# Reading a nanobody interface on a TF-B3 protein

The binder covers a patch of strands, neighbouring helices and short loops on a TF-B3 domain-containing protein from Brassiceae. Every structure and binding effect described here is inferred by computation, and none has been observed in an experiment.

Target: MHEVLALIQLSQNHPIKRSKRVKADKSQPEEVEVSDQAKQRKKRQPMKKDNFEETLTLLLNWNKTKPAKPPFLLDLVGNVCSKPLRKQLMGSDVKKDQSRLKLGKAEVKKMVQQVMGRSDKVGTKGLEVSVYGQEGEVGKMMFKMWSVNTPVLMGIGWKTFVKDNDLTKHCDFLTIWMFRHKNSDEICFAIDKTRHHTVTRPLSKRISKAVFKNPN

Starting nanobody: QVQLVESGGGLVQAGDSLRLSCAASGRTSSLLAVAWFRQAPGKEREFVAAIVWSNGSTYYADSVRGRFTISKDNAKNTVNLRMNSLKSEDTAIYYCAANEDPGFRRLRRPESYDYWGQGTQVTVSS

Modelled complex:
Amino acid sequence: MHEVLALIQLSQNHPIKRSKRVKADKSQPEEVEVSDQAKQRKKRQPMKKDNFEETLTLLLNWNKTKPAKPPFLLDLVGNVCSKPLRKQLMGSDVKKDQSRLKLGKAEVKKMVQQVMGRSDKVGTKGLEVSVYGQEGEVGKMMFKMWSVNTPVLMGIGWKTFVKDNDLTKHCDFLTIWMFRHKNSDEICFAIDKTRHHTVTRPLSKRISKAVFKNPN
Amino acid sequence: QVQLVESGGGLVQAGDSLRLSCAASGRTSSLLAVAWFRQAPGKEREFVAAIVWSNGSTYYADSVRGRFTISKDNAKNTVNLRMNSLKSEDTAIYYCAANEDPGFRRLRRPESYDYWGQGTQVTVSS
Repeated sequence: MHEVLALIQLSQNHPIKRSKRVKADKSQPEEVEVSDQAKQRKKRQPMKKDNFEETLTLLLNWNKTKPAKPPFLLDLVGNVCSKPLRKQLMGSDVKKDQSRLKLGKAEVKKMVQQVMGRSDKVGTKGLEVSVYGQEGEVGKMMFKMWSVNTPVLMGIGWKTFVKDNDLTKHCDFLTIWMFRHKNSDEICFAIDKTRHHTVTRPLSKRISKAVFKNPN
Repeated sequence: QVQLVESGGGLVQAGDSLRLSCAASGRTSSLLAVAWFRQAPGKEREFVAAIVWSNGSTYYADSVRGRFTISKDNAKNTVNLRMNSLKSEDTAIYYCAANEDPGFRRLRRPESYDYWGQGTQVTVSS
């Protein structure tokens, strides 16, 4: 049984793997990337830390306002829609040589439990899904496990979405829903971007836990 | 690789209905979306409606929502635009447009479309 199929079919199973090699996602060591928006004024600036209290307050207030359904797609969302997942974009999500969005395993497990059933057919390469953006974007991507612990939305259209929306690591956050299409009953995703200009670094573990993991 | 031919335009009176058809030929299995745009004299081309090829999701400009309906006929590879309660402001050349996978395309933008028909005139008289 492929690992992609196992995660989707075993949505109630949450194996915590003890990695032989701890690969903490490193805060990006020195990456020089150019953004046409928030980063253009900040290229070659010295590294600075985000203000902890300001960032925590900002993100806690933001997270309280997350809509239960994608407000730009109410006409397409059927009877079944996941609670929203929110994540900070990392360098690897917006890298020009990668065509995928990395999702949190625990949050994906919850989305699968809320939206998918055992009757959903998943191919050996994952599940092809329609993905919808806040500006009326539509594309097809593959929902799959990239590795044992890494669910992704993968597809060359992700590069287009990153470019067209000027998606920028750290300051850009996504709100993501999984839902059933009202007419076709297919599994779909919706993605909404929010920019928090003052967030320039990866979130600390304390902030990430307080904002994203504590809301139950 | 995809050819689009519009039909069904004409002269009608305000309040009438009209149905436009867009016949798609060639490699239609790769289509992502088909849309209608319109252009009145002296104005820029504007979005009217779009339909996602694989699942039938529909998008409408606010000015036509509730009056116009876009639909797809899979057997004929056609996309239809039923226009009800026509107004003189609906007078324009109507263009069918299409784009393909792969992509993540903004369906309301004309630059998101790779293939265009030659257009069909709709004239709504008072």

Numbering is sequential along each chain and follows no antibody scheme. Each candidate is made from, and compared with, the best design so far, called the parent sequence. All changes are in the binder.

## The binding loops and the target's strands

Problem: What happens with Leu32 to Val in CDR1 and Ser57 to Thr in CDR2? Leu32 rests against target Val138, while Ser57 touches target Leu76 and hydrogen-bonds to Tyr132 and His181.

Solution: The candidate scores far below the parent sequence, with no reliable pose. Both new side chains branch near the backbone, which may make them awkward here.

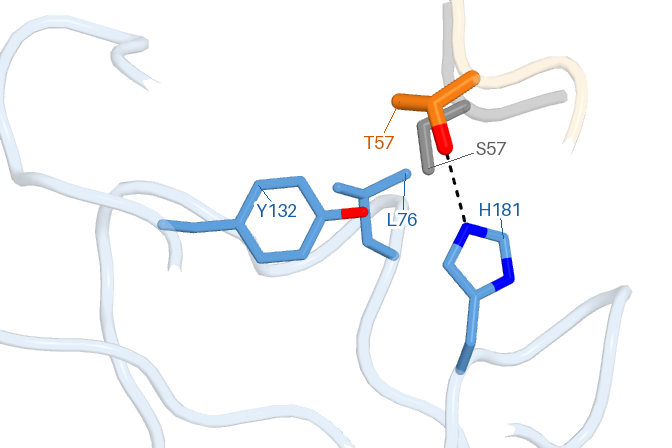
Ser57 to Thr near target Leu76, Tyr132 and His181, with the old side chain gray, the new one orange and the target blue. In every panel, a dashed line is a polar contact in that particular model; the discussion ignores those that don't recur across predictions.

Problem: What about Asn55 to Val, with Pro102 to Phe and Gly103 to Arg in CDR3? Asn55 hydrogen-bonds to target Tyr132 and lies against His181. Pro102 contacts target Ile156, and Gly103 grazes the strand around Gly139.

Solution: This combination falls far below the parent sequence, and its placement is uncertain. Valine cannot make the amide's hydrogen bond, and the larger side chains may crowd CDR3.

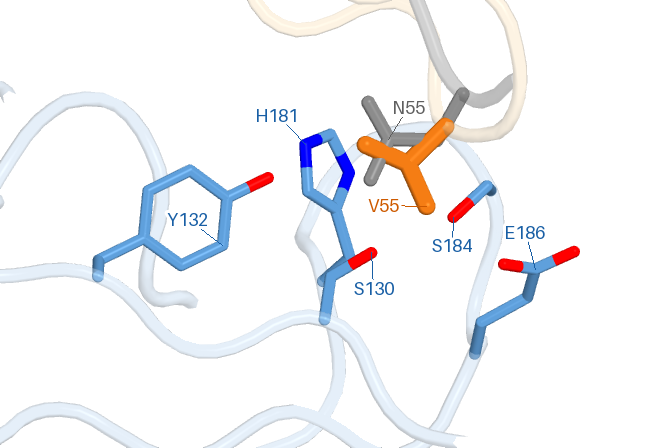
Asn55 to Val beside target Ser130, Tyr132 and His181.

Problem: How do Ser57 to Leu, Tyr59 to Lys and Phe104 to His fare? Ser57 bonds to target Tyr132 and His181, and Tyr59 skims Leu76. Phe104 nestles among target Val131, Val138, Met141, Gly157 and Phe161.

Solution: They score far below the parent sequence and yield no dependable complex. A polar histidine plausibly suits that greasy pocket poorly, though the other changes may share the blame.

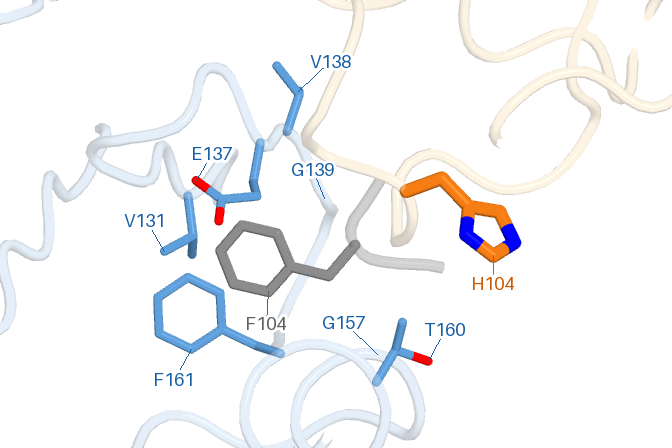
Phe104 to His, overlaid on the parent sequence's pose, near target Val131, Val138 and Phe161.

Problem: What follows from Asn55 to Leu, Arg105 to Leu and Arg106 to Lys? Asn55 bonds to target Tyr132, and Arg105 pairs backbones with Val138. Arg106 forms a salt bridge with target Glu137 and hydrogen-bonds to Asn165 and the Asp164 backbone.

Solution: The result is far below the parent sequence, without a trustworthy pose. Leucine at 55 lacks a polar tip, and lysine may not reproduce arginine's spread of hydrogen bonds.

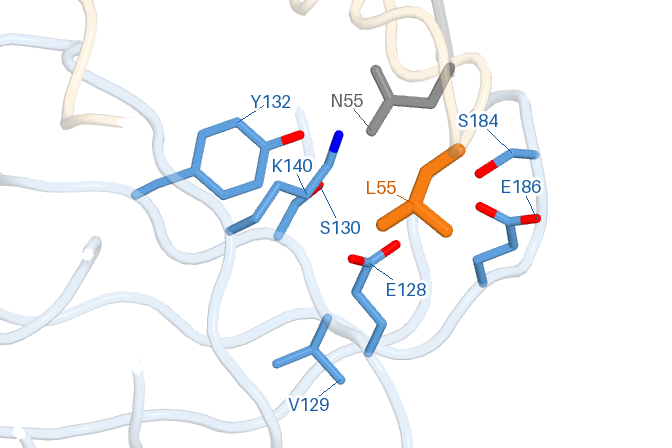
Asn55 to Leu near target Ser130, Tyr132 and Ser184.

Problem: What do Pro102 to Met and Arg105 to Asn do? The proline leans on target Ile156, and the arginine's backbone bonds to Val138.

Solution: The pair scores far below the parent sequence and cannot be placed with confidence. Losing proline's rigidity may unsettle CDR3, but neither change is tested alone.

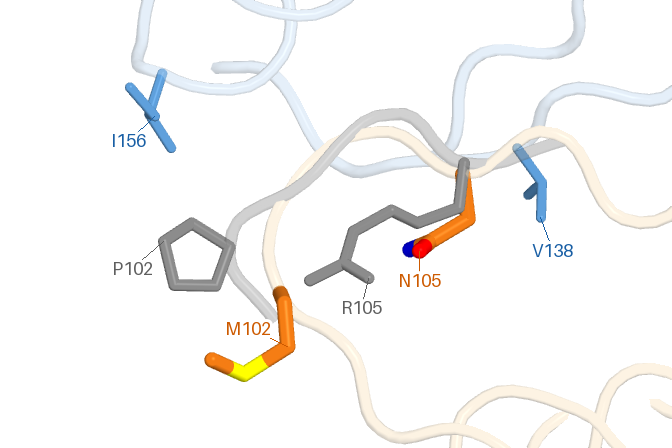
Arg105 to Asn and Pro102 to Met, with target Val138 and Ile156.

Problem: How does Ser57 to Asp work out alongside Arg106 to Tyr? Ser57 bonds to target Tyr132 and His181, while Arg106 sits among Glu135, Glu137 and Asp164.

Solution: Far below the parent sequence is where it lands, with no convincing pose. Removing a positive charge from this acidic patch is one likely cost.

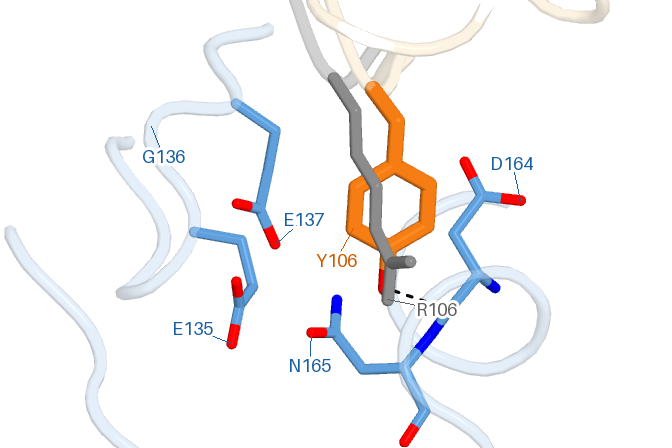
Arg106 to Tyr near target Glu135, Glu137, Asp164 and Asn165.

## Around target Tyr132 and Lys140

Problem: What comes of Val52 to Glu, Ser54 to Ile and Gly56 to Glu in CDR2? Val52 contacts target Val138, Ser54 brushes Ser130, Lys140 and Glu186, and Gly56 has no steady partner.

Solution: This candidate scores above the parent sequence and replaces it. Glu52 lies against target Tyr132 and hydrogen-bonds to it, while binder Ser57 loses its bond there. Ile54 and Glu56 only graze the target, but binder Asn55 gains bonds to Ser130 and Ser184. The reorganized polar network probably helps.

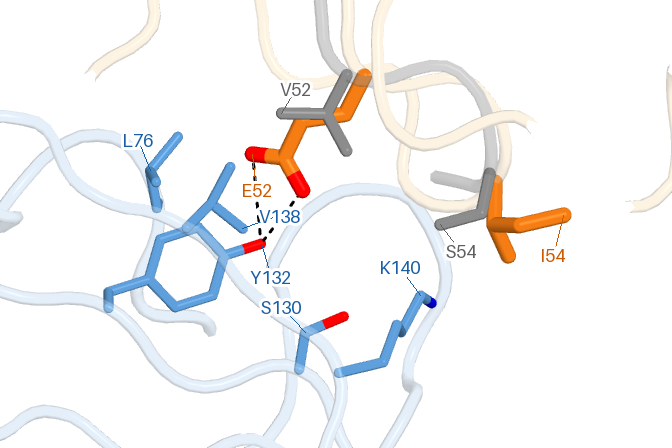
Val52 to Glu and Ser54 to Ile near target Tyr132, Val138 and Lys140.

Problem: What is the effect of Asp101 to Tyr with Gly103 to Ser? Asp101 rests on target Lys140, close to the likewise negative Glu128. Gly103 lightly touches target Val138 through Lys140, and Gly157.

Solution: The pair scores above the parent sequence, and both changes carry forward. Tyr101 keeps the Lys140 contact, and Ser103 remains peripheral. Binder Glu52 now reaches target Val138, and Phe104 reaches Trp158. Relief of charge repulsion is a plausible reason.

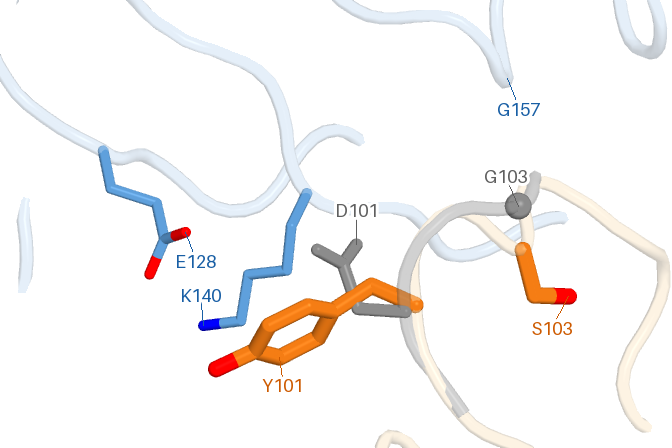
Gly103 to Ser and Asp101 to Tyr, with target Glu128, Lys140 and Gly157.

Problem: How about Tyr101 to Ala and Leu107 to Val? Tyr101 contacts target Lys140, while Leu107 lies on Val138 and pairs backbones with Gly136.

Solution: Scoring above the parent sequence, this candidate takes its place. Both smaller residues keep those contacts. Backbone bonds appear from binder Asn55 and Glu56 to target Asn183, and from Pro102 to Lys140, although Ser57 leaves Leu76 and Arg106 loses its Asp164 bond. Less bulk may let the loops settle closer.

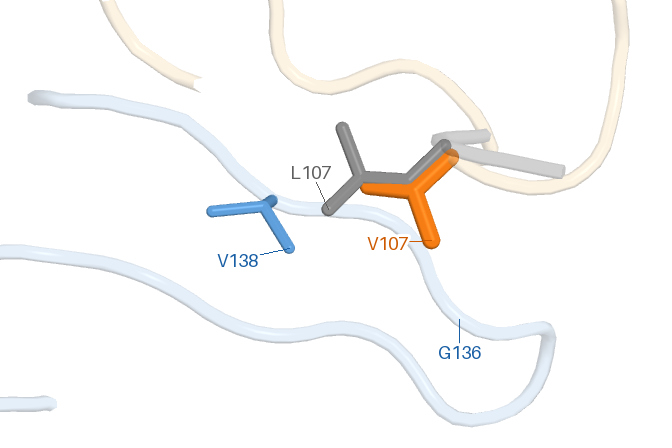
Leu107 to Val beside target Gly136 and Val138.

## CDR2 and the edge of the strand

Problem: What happens with Asn55 to Gly, Pro102 to Gly and Val107 to Leu? Asn55 bonds to target Ser130, Tyr132, Asn183 and Ser184. Pro102 and Val107 pair backbones with target Lys140 and Gly136, respectively.

Solution: The candidate drops far below the parent sequence. Gly55 merely skims target Ser184, Gly102 bonds to Gly157 instead of Lys140, and Leu107 loses the Gly136 bond. Leucine made that bond in earlier designs, so the flexible glycines are the likelier culprits.

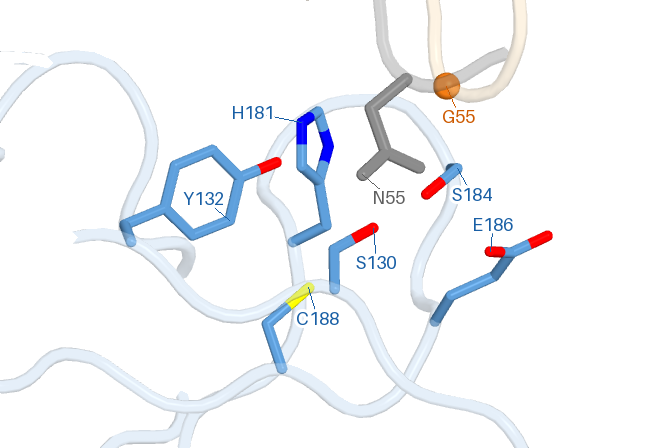
Asn55 to Gly near target Ser130, Tyr132 and Ser184.

Problem: What if Glu52 to Val and Glu56 to Gly restore the starting residues? Glu52 bonds to target Tyr132 and touches Val138, and Glu56 makes a backbone bond with Asn183.

Solution: The reversal scores far below the parent sequence. Val52 keeps only target Val138, Gly56 has no steady contact, and binder Asn55 loses Asn183 and Ser184. Binder Ser57 regains Leu76 and Tyr132, apparently without compensating. At least one glutamate seems to support the CDR2 network.

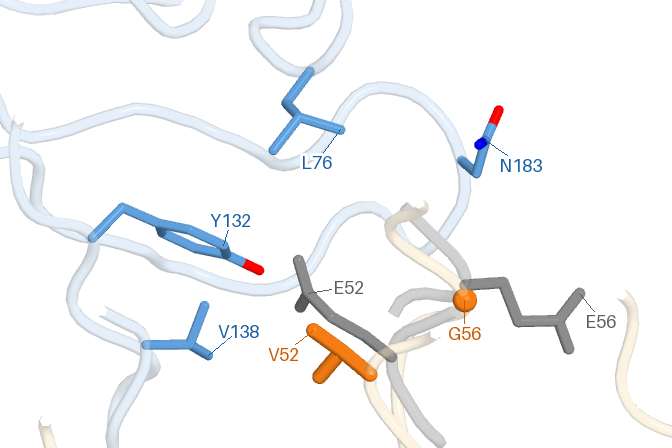
Glu52 to Val and Glu56 to Gly, with target Tyr132, Val138 and Asn183.

Problem: Where do Glu52 to Trp and Val107 to His lead? Both old residues touch target Val138, with Glu52 also bonding to Tyr132 and Val107 to Gly136.

Solution: They end far below the parent sequence, and no reliable pose emerges. The rings may be too bulky for the space around Val138.

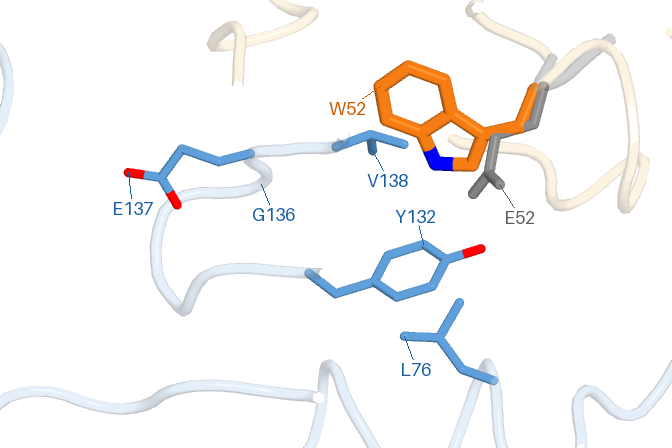
Glu52 to Trp, overlaid on the parent sequence's pose, near target Tyr132 and Val138.

Problem: How do Glu52 to Met and Asn55 to Arg compare? Both old side chains hydrogen-bond to target Tyr132, and Asn55 also bonds to Ser130 and Ser184.

Solution: This pair scores far below the parent sequence, with its position unresolved. Methionine is a poor hydrogen-bond partner, and arginine is probably too long for asparagine's niche.

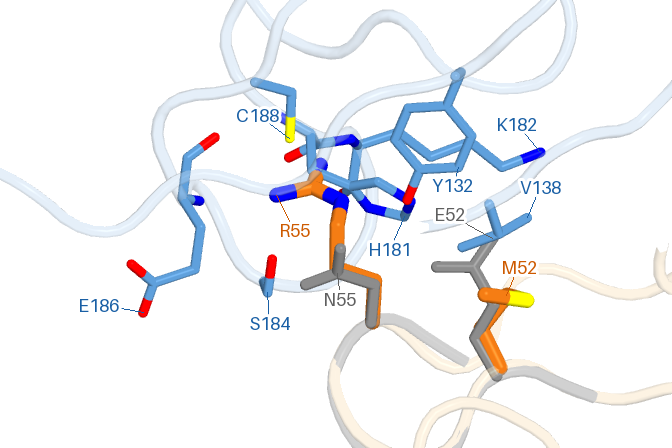
Asn55 to Arg and Glu52 to Met, overlaid on the parent sequence's pose, near target Tyr132, His181 and Ser184.

## The pocket between strands and helix

Problem: What results from Pro102 to Trp, Phe104 to Trp and Arg105 to Lys? Pro102 engages target Lys140 and Ile156, and Phe104 fills the pocket as far as Trp158 and Ile191. Arg105 now touches target Thr160 and forms a salt bridge with Asp164.

Solution: The trio comes in far below the parent sequence. Trp102 loses the Lys140 bond, and Lys105 keeps only its backbone bond to Val138. Trp104 stays in the pocket but gives up Trp158, Ile191 and its own Val138 backbone bond, suggesting that the larger ring seats less well.

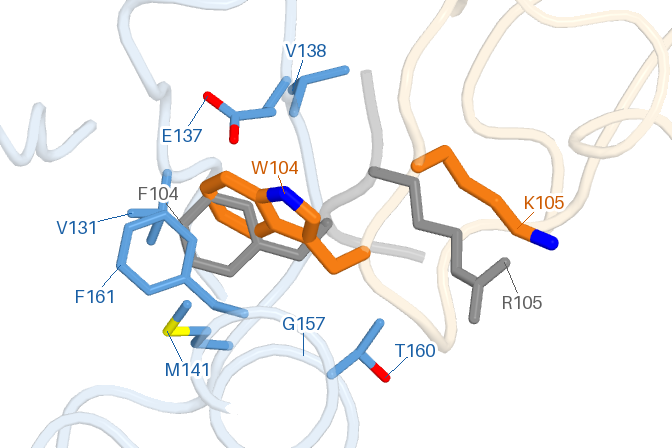
Phe104 to Trp and Arg105 to Lys near target Val131, Val138, Thr160 and Phe161.

Problem: What about Asn55 to Gln, Tyr59 to Arg and Phe104 to Leu? Asn55 bonds to target Ser130, Tyr132, Asn183 and Ser184, Tyr59 brushes Leu76, and Phe104 occupies the pocket.

Solution: The candidate scores below the parent sequence. Gln55 keeps target Ser130 and Ser184 and adds Glu186, but loses Tyr132 and Asn183. Arg59 stays peripheral. Leu104 no longer reaches target Tyr132, Met141 or Ile191, so it probably underfills the pocket.

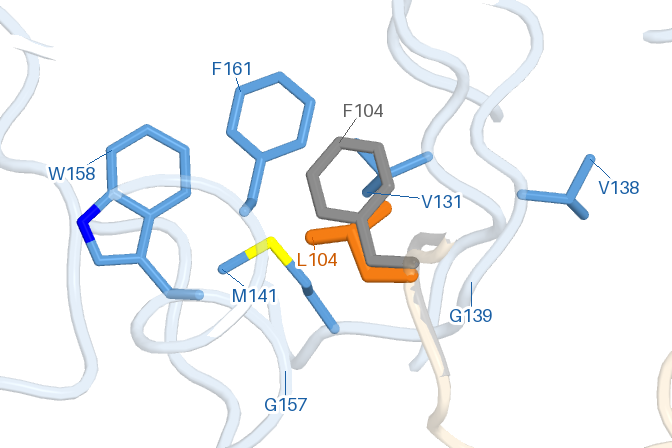
Phe104 to Leu among target Val131, Met141, Trp158 and Phe161.

## What this target wants

The best design carries Glu52, Ile54, Glu56, Ala101, Ser103 and Val107. It scores far above the start and has a confidently predicted interface.

Final nanobody: QVQLVESGGGLVQAGDSLRLSCAASGRTSSLLAVAWFRQAPGKEREFVAAIEWINESTYYADSVRGRFTISKDNAKNTVNLRMNSLKSEDTAIYYCAANEAPSFRRVRRPESYDYWGQGTQVTVSS

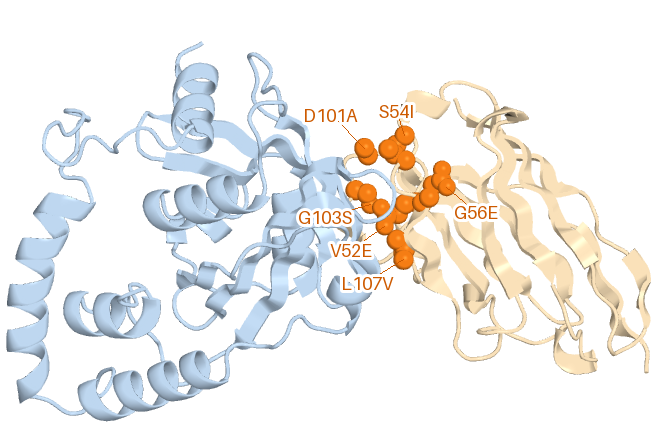
The final complex, with the target pale blue, the binder pale orange and the side chains that differ from the start as orange spheres.

Because the changes come in groups, individual preferences are inferences. In CDR3, the predictions favor phenylalanine at 104 for the hydrophobic pocket, proline at 102, and arginines at 105 and 106 facing target Asp164 and Glu137. Small, uncharged residues at 101 and 107 suit a loop whose backbone pairs with target Gly136, Val138 and Lys140.

Elsewhere, they favor Leu32 against that same strand and a polar CDR2: Glu52 for target Tyr132, Asn55 for Ser130, Tyr132 and Ser184, Glu56 beside Asn183, and Ser57 for His181. They argue against replacing Asn55, Pro102 or Phe104, putting bulky rings at 52 and 107, or placing a negative charge near target Glu128.